Researcher: This site on a bacterial MmcQ-like protein mixes acidic helix surfaces with hydrophobic side chains and a lysine-bearing loop. How can an antibody cover it without stranding charges away from water? I start from an Fv, with each chain numbered sequentially.

Target: MRDPIMAYCLSKKGALEDYPFGPLPVVMKVGGKMFALLTIADQKVSHISLKCDPVIAANLREQHEAVQPGYHLNKKHWNTVTIDGSLSEADLQDMIDHSYDLVLNTLPKAKRLAITQRLVSLDGEAT

Starting Fv: VH: QVQLVQSGAEVKKPGASVKVSCKASGYTFTSYDMNWVRQAPRQGLEWMGMIRMFDGITRYAQKFKDRVTMTRDTSTSTVYMELSSLRSEDTAVYYCARQVGDTDSGYAVDYWGQGTLVTVSS VL: DIVMTQTPLSLSVTPGQPASISCRSSESLVGILLNTKLYWYLHKPGQPPQLLIYLASNRASGVPDRFSGSGSGTDFTLKISRVEAEDVGVYYCMQNKQGLATFGGGTKVEIK

Computed backbone of the complex, before any changes:
Amino acid sequence: MRDPIMAYCLSKKGALEDYPFGPLPVVMKVGGKMFALLTIADQKVSHISLKCDPVIAANLREQHEAVQPGYHLNKKHWNTVTIDGSLSEADLQDMIDHSYDLVLNTLPKAKRLAITQRLVSLDGEAT
Amino acid sequence: QVQLVQSGAEVKKPGASVKVSCKASGYTFTSYDMNWVRQAPRQGLEWMGMIRMFDGITRYAQKFKDRVTMTRDTSTSTVYMELSSLRSEDTAVYYCARQVGDTDSGYAVDYWGQGTLVTVSS
Amino acid sequence: DIVMTQTPLSLSVTPGQPASISCRSSESLVGILLNTKLYWYLHKPGQPPQLLIYLASNRASGVPDRFSGSGSGTDFTLKISRVEAEDVGVYYCMQNKQGLATFGGGTKVEIK
Repeated sequence: MRDPIMAYCLSKKGALEDYPFGPLPVVMKVGGKMFALLTIADQKVSHISLKCDPVIAANLREQHEAVQPGYHLNKKHWNTVTIDGSLSEADLQDMIDHSYDLVLNTLPKAKRLAITQRLVSLDGEAT
Repeated sequence: QVQLVQSGAEVKKPGASVKVSCKASGYTFTSYDMNWVRQAPRQGLEWMGMIRMFDGITRYAQKFKDRVTMTRDTSTSTVYMELSSLRSEDTAVYYCARQVGDTDSGYAVDYWGQGTLVTVSS
Repeated sequence: DIVMTQTPLSLSVTPGQPASISCRSSESLVGILLNTKLYWYLHKPGQPPQLLIYLASNRASGVPDRFSGSGSGTDFTLKISRVEAEDVGVYYCMQNKQGLATFGGGTKVEIK
């Protein structure tokens, strides 16, 4: 039985788990770059560190005690979130998606397209 | 090309169940969640619930929670909605509708099936 | 449940004239990322619903620029700068904050 937060991270296209620092934290990567770091306590995710737009990050820290500057990470761009029930599943998923998208957008365009395998939409009716 | 093709119209008696299918094609099935929405005659759109395709987790509107079951079969790229203990008030067109699961696309419900008419009559 | 209230219930519009539809939510639709979880749909007769606007103000792919969405917090507006015959149908706002969606009651748009 996999922790729901861990499962959600792995549901993102091209997401892979890795252990560059030993068994913990569990690191979620896309295109070889970290987008989430998960700390496990008592068989559950206890903390998740996520990349965040600096303005949003500052706002989140001000509004939510569970959201703190990134632990052992760049504190401008990363938050560490305590999984204590104060943030909803939907809120956590939004934050995970935000981190994933920020990291994905740092990749070269060709690599982004290969990872997302995005279906071509008919932009402005091409056919 | 994204397509959501639903099963055909059904006529049911009160107290029965109906199971509507929605077959997806043209995209990676497990990367998008599926919603079910209905519209009774001369009524507005009513959200029934959703299923997360990756792991099958469901959320149901409180009104339907005791009577609806949503499932998926990833091997056939098909979502199912089963509504039990049918009443005449359940006569409606039932839609499956795909939801994007990322912030860039705004979690929009972007593609809808053609609809399935379910008629409940005694 | 977040209640979505639309006004007016119906509009009758001369072709080429503007139309404006209001949607009010019972609580703020601003998500944790400061994004507004509000969507607009058009349900034309004989067709499934079609997405027009996502996140309050973004036009979906293929939607003409005569459609625009605005608003914040709890009060939202869909505007059609010049109504055309193909715009006839019922317009719905929808919220999707916290993963439990609800629709407004709908606004029927007709051509005079």

Modeller: All structures and binding effects here are predictions from modelled interfaces, not measurements. Each step is compared with the incumbent, the best design so far.

Researcher: Would heavy-chain p.Arg59Tyr make a stronger or weaker binder?

Modeller: Much weaker, by prediction. Arg59, in CDR-H2, forms a salt bridge with target Glu89, which neutral tyrosine cannot do. That loss may be the cause, but the variant has no reliable pose to inspect.

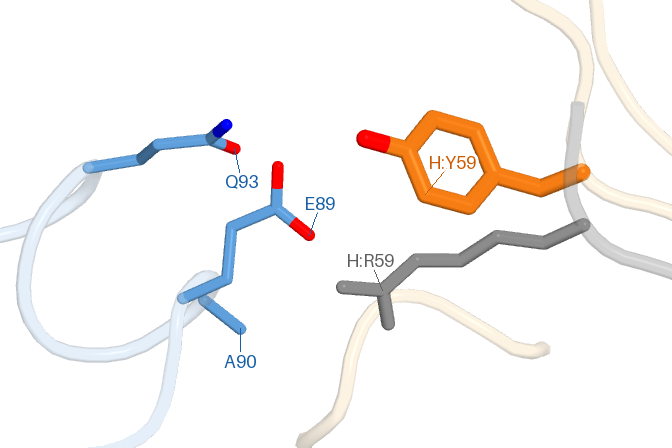
Heavy-chain p.Arg59Tyr, with the old side chain gray, the new one orange, and target Glu89, Ala90 and Gln93 blue. These views use one predicted model apiece and draw its polar contacts as dashes; the text goes by what most predictions agree on, which may be fewer bonds.

Researcher: Is combining heavy-chain p.Gly26Tyr and p.Tyr107Asn with light-chain p.Ile32Asn deleterious?

Modeller: Yes, it is predicted to be severely so. Tyr107, in CDR-H3, hydrogen-bonds to target Asp94 and Asp97. Ile32, in CDR-L1, nestles against target Leu60, His64, Asp91, Asp94 and Met95, while Gly26 has no lasting contact. Asparagine may suit that partly hydrophobic patch poorly, but the new pose is uncertain and blame cannot be divided.

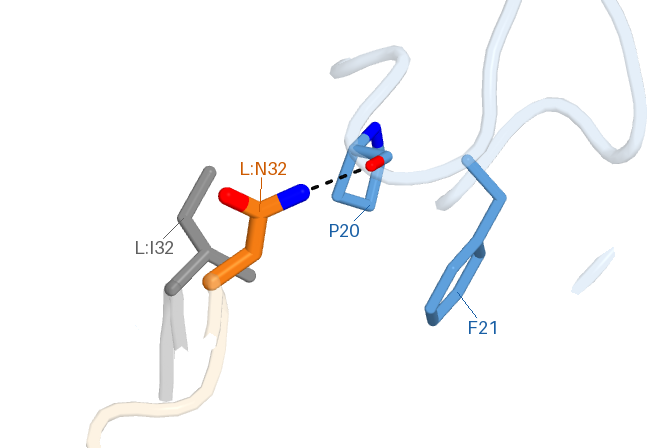
Light-chain p.Ile32Asn near target Pro20 and Phe21, with the old binder laid onto the new pose.

Researcher: Does heavy-chain p.Phe54Arg with light-chain p.Gly31Glu and p.Leu34Asp raise, lower or preserve binding?

Modeller: It lowers predicted binding sharply. Phe54, in CDR-H2, rests on target Leu10 and Ser11, and Leu34, in CDR-L1, on target Ile56 and Asn59; Gly31 has no regular partner. Charges are plausibly costly at those packing positions, though no dependable pose shows it.

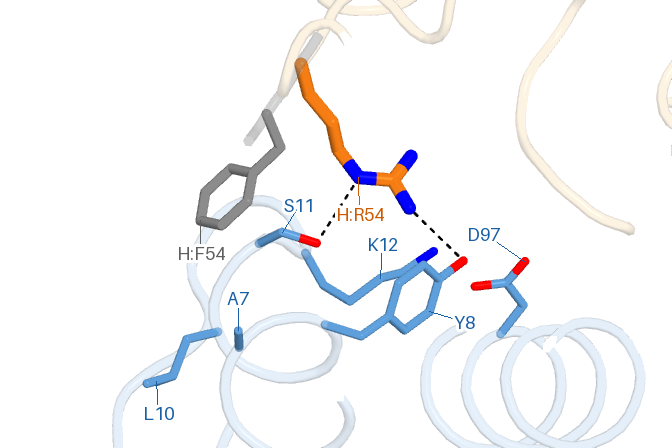
Heavy-chain p.Phe54Arg near target Tyr8, Leu10, Ser11 and Lys12.

Researcher: With heavy-chain p.Tyr107Arg alone, is the binder stronger or weaker?

Modeller: Stronger in the prediction, and it becomes the incumbent. Tyrosine's hydrogen bonds to target Asp94 and Asp97 give way to salt bridges with both. Arginine also hydrogen-bonds to target Tyr8 and the backbone of Gln93. Its broad, positive guanidinium group appears well matched to the neighbouring carboxylates.

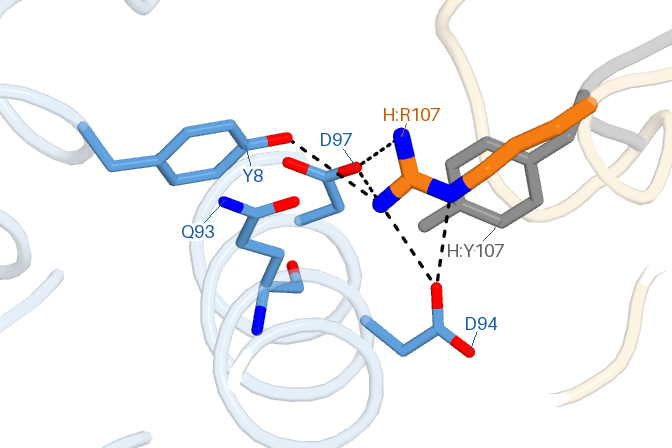
Heavy-chain p.Tyr107Arg with target Tyr8, Gln93, Asp94 and Asp97.

Researcher: Are heavy-chain p.Arg52Leu and p.Arg107Asn together deleterious?

Modeller: Yes, they are computed to be. Short, neutral Asn107 only grazes the target aspartates. In CDR-H2, Arg52 brushes target Tyr8 and Gln93, and leucine brushes only Gln93. The lost salt bridges seem the likelier cause, despite a new hydrogen bond from heavy-chain Arg59 to target Gln93.

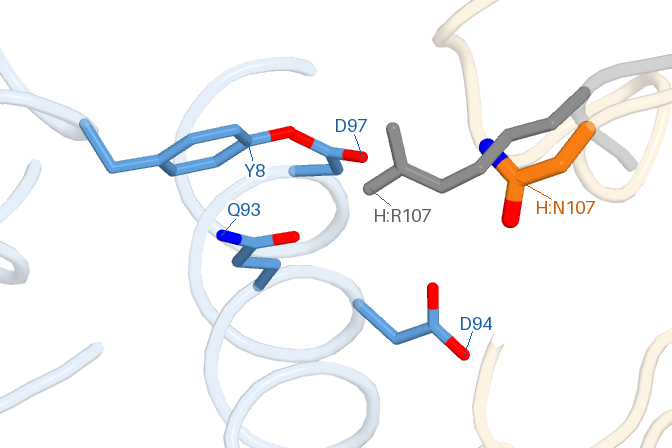
Heavy-chain p.Arg107Asn with target Tyr8, Gln93, Asp94 and Asp97.

Researcher: What does heavy-chain p.Phe54Asp with light-chain p.Ile32Phe and p.Gln98Asn do to binding?

Modeller: It greatly lowers modelled binding. In the incumbent, Phe54 lies against target Ser11, Ile32 occupies its patch, and Gln98, in CDR-L3, hydrogen-bonds to target Ser88 and Asp91. Added charge, extra bulk or shorter reach could each hurt, but the variant cannot be placed with confidence.

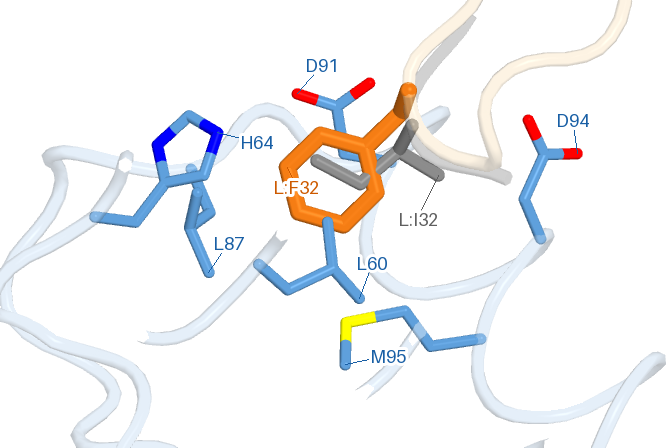
Light-chain p.Ile32Phe with target Leu60, His64, Leu87 and Met95.

Researcher: Would heavy-chain p.Gly101Asn with light-chain p.Leu34Gly give a stronger or weaker binder?

Modeller: Much stronger, as predicted, and both carry forward. In CDR-H3, Gly101 only skims target Lys12 and Asp97, whereas Asn101 hydrogen-bonds to Lys12 through its backbone, as glycine does in the starting design. Gly34 gives up leucine's packing. The pose shifts: heavy-chain Ser31 and Tyr32 meet target Lys13, Tyr32 with a hydrogen bond, while heavy-chain Thr103 loses its packing against target Asp97. This reseating may explain the gain, but neither substitution can take sole credit.

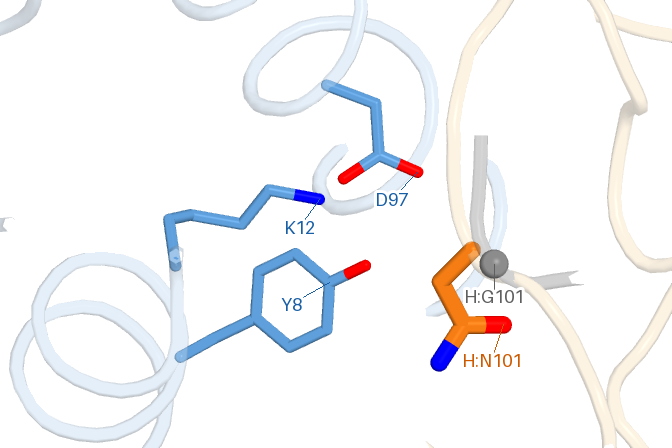
Heavy-chain p.Gly101Asn with target Tyr8, Lys12 and Asp97.

Researcher: Is heavy-chain p.Arg52Met with light-chain p.Ile32Tyr deleterious?

Modeller: Yes, strongly, according to the prediction. Arg52 now leans on target Tyr8; methionine loses that and scarcely reaches target Glu89 and Gln93. Tyr32 keeps target Leu60, His64 and Asp91 but trades Asp94 and Met95 for Leu87. A ring may fit less well than isoleucine, although the substitutions are not separated.

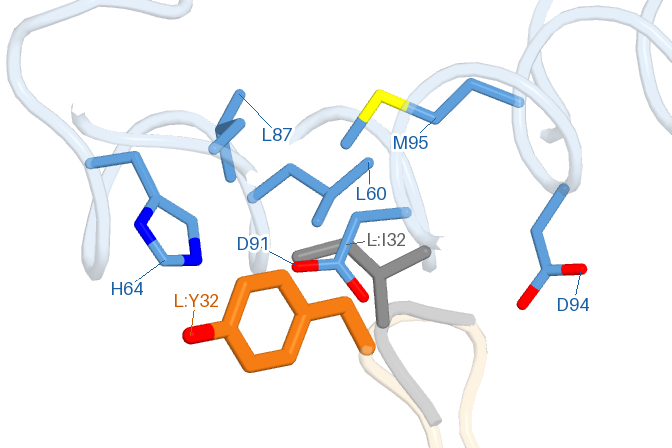
Light-chain p.Ile32Tyr with target Leu60, His64, Leu87 and Met95.

Researcher: Does heavy-chain p.Val109Phe raise, lower or preserve binding?

Modeller: It roughly preserves predicted binding, so the incumbent stays. Neither residue at this CDR-H3 position holds a target contact. Heavy-chain Arg52 gains a salt bridge to target Glu89, and heavy-chain Thr103 a hydrogen bond to the backbone of target Asp97, without evident benefit.

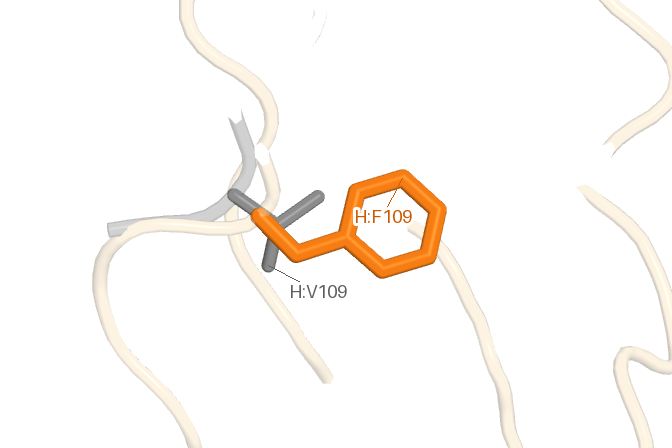
Heavy-chain p.Val109Phe, with no target residue close enough to draw.

Researcher: Would heavy-chain p.Ser31Asp, p.Met53Pro and p.Ser105Arg make the binder stronger or weaker?

Modeller: Stronger, by computation, and all three join the incumbent. Asp31, in CDR-H1, sits against target Lys13 as serine does, while positions 53 and 105 lack stable target contacts before and after. Attraction to the lysine or loop stiffening by proline is conceivable, but the contacts do not explain the gain.

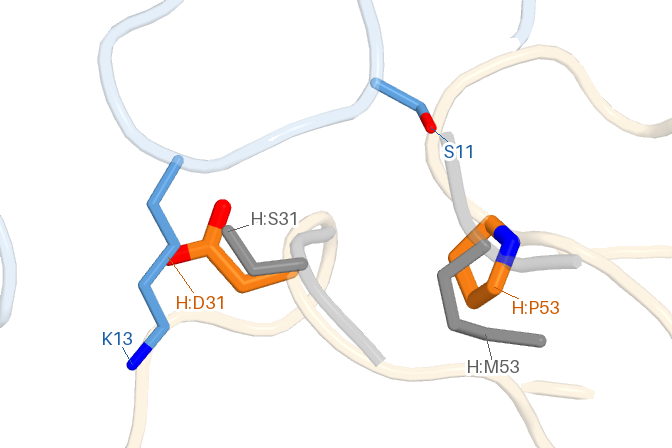
Heavy-chain p.Ser31Asp and p.Met53Pro with target Ser11 and Lys13.

Researcher: Are heavy-chain p.Phe54Arg and p.Arg107Tyr deleterious?

Modeller: Yes, predicted binding suffers. Arg54 keeps target Ser11 and hydrogen-bonds to its backbone, but leaves Leu10. In a shifted pose, Tyr107 hydrogen-bonds to target Asp94, lacking arginine's salt bridges and its bond to target Tyr8. That fits the earlier preference for arginine, though position 54 may contribute.

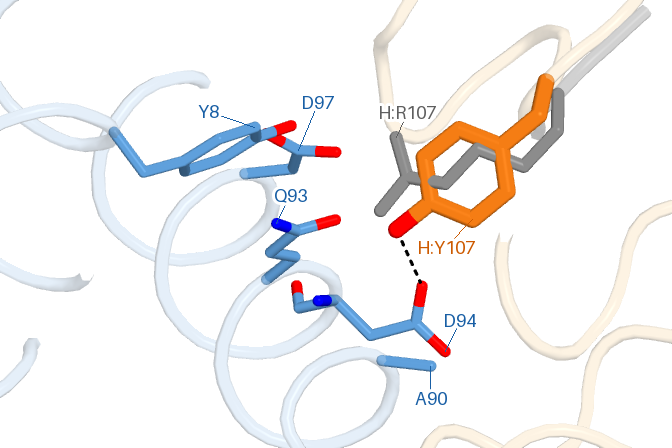
Heavy-chain p.Arg107Tyr with target Tyr8, Gln93, Asp94 and Asp97.

Researcher: Does heavy-chain p.Arg107Ser raise, lower or preserve binding?

Modeller: It lowers it in the model. Serine keeps none of arginine's contacts with target Tyr8, Asp94 and Asp97, and the pose moves. It is probably too short, as well as uncharged, and here the cost belongs to this position alone.

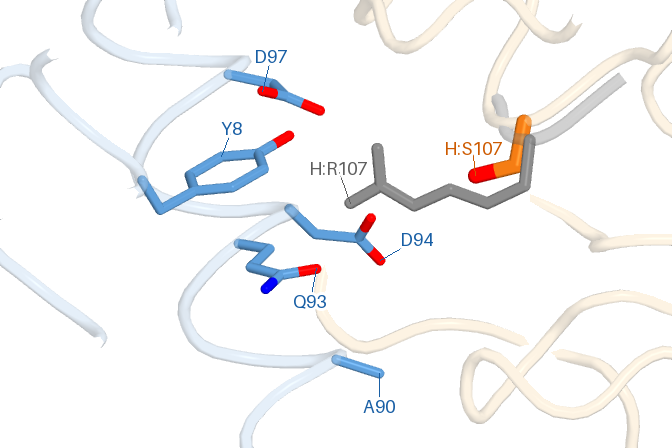
Heavy-chain p.Arg107Ser with target Tyr8, Gln93, Asp94 and Asp97.

Researcher: Is the binder stronger or weaker with heavy-chain p.Arg107Gly plus light-chain p.Leu33Thr and p.Lys37Gly?

Modeller: It is expected to be far weaker. Arg107 and CDR-L1's Lys37 both form salt bridges with target Asp94, and Leu33 lies against target Asp94 and His98. Removing both positive charges could leave the acidic patch unpaired, but no trustworthy pose emerges.

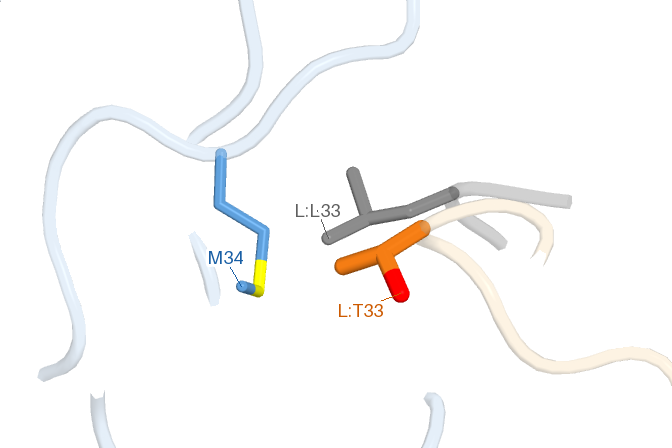
Light-chain p.Leu33Thr near target Met34, with the old binder laid onto the new pose.

Researcher: Is light-chain p.Thr36Ile deleterious?

Modeller: No, it is predicted to be about neutral, and it is not kept. Neither side chain at this CDR-L1 position engages the target steadily, which may explain the tolerance.

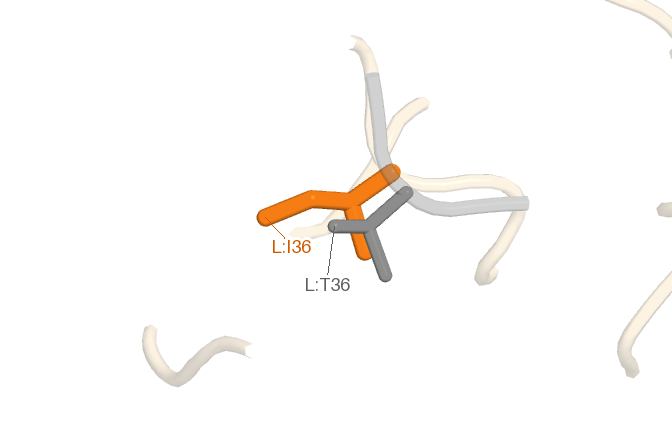
Light-chain p.Thr36Ile, with no target residue close enough to draw.

Researcher: What happens to binding with heavy-chain p.Phe54Ile and p.Arg107Lys plus light-chain p.Lys97Trp?

Modeller: Predicted binding falls. Ile54 meets target Ala7 instead of Leu10 and Ser11, and Trp97, in CDR-L3, loses a faint touch on target Ala90. Lys107 hydrogen-bonds to target Gln93 but bridges neither aspartate. The shifted pose adds heavy-chain contacts with target Pro4, Ala7 and Glu89, apparently without compensating. Positive charge alone may be insufficient at 107, though the other substitutions cloud that inference.

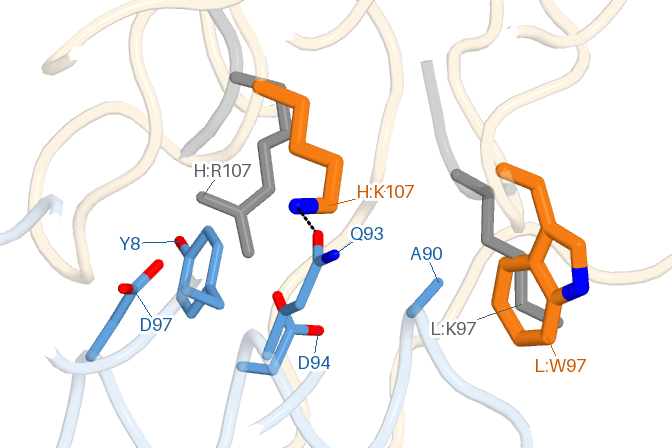
Heavy-chain p.Arg107Lys and light-chain p.Lys97Trp with target Tyr8, Ala90, Gln93, Asp94 and Asp97.

Researcher: Which design ranks best overall?

Modeller: The one with heavy-chain p.Ser31Asp, p.Met53Pro, p.Gly101Asn, p.Ser105Arg and p.Tyr107Arg, plus light-chain p.Leu34Gly. It is predicted to bind far better than the start, with a confidently modelled interface.

Its sequence: VH: QVQLVQSGAEVKKPGASVKVSCKASGYTFTDYDMNWVRQAPRQGLEWMGMIRPFDGITRYAQKFKDRVTMTRDTSTSTVYMELSSLRSEDTAVYYCARQVNDTDRGRAVDYWGQGTLVTVSS VL: DIVMTQTPLSLSVTPGQPASISCRSSESLVGILGNTKLYWYLHKPGQPPQLLIYLASNRASGVPDRFSGSGSGTDFTLKISRVEAEDVGVYYCMQNKQGLATFGGGTKVEIK

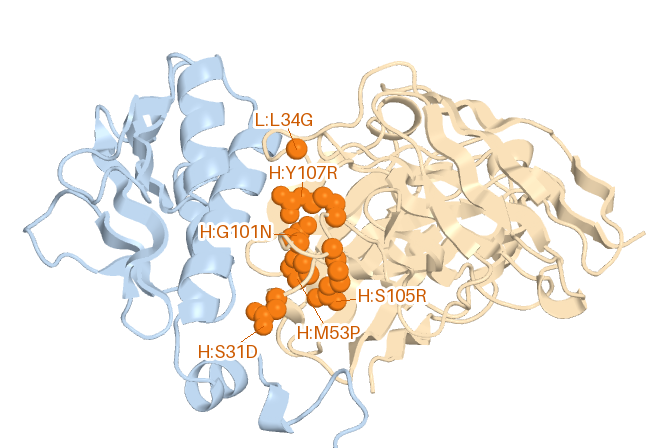
The final complex, with the target pale blue, the binder pale orange and side chains that differ from the start as orange spheres.

Researcher: What does this target want from a binder?

Modeller: The predictions favor positive side chains at its acids: heavy-chain Arg107 at target Asp94 and Asp97, heavy-chain Arg59 at Glu89, and light-chain Lys37 at Asp94. Single substitutions support both arginines.

With less direct evidence, they favor hydrophobic packing from light-chain Ile32 and Leu33 and heavy-chain Phe54, with heavy-chain Arg52 against target Tyr8. Hydrogen bonds from heavy-chain Tyr32, Asn101 and Thr103 reach target Lys13, Lys12 and Asp101 respectively, and Asn101 is favored together with light-chain Gly34.

They argue against neutralizing the salt-bridging residues and, more tentatively, against lysine at heavy-chain 107, charge at heavy-chain 54, and aromatic or polar side chains at light-chain 32.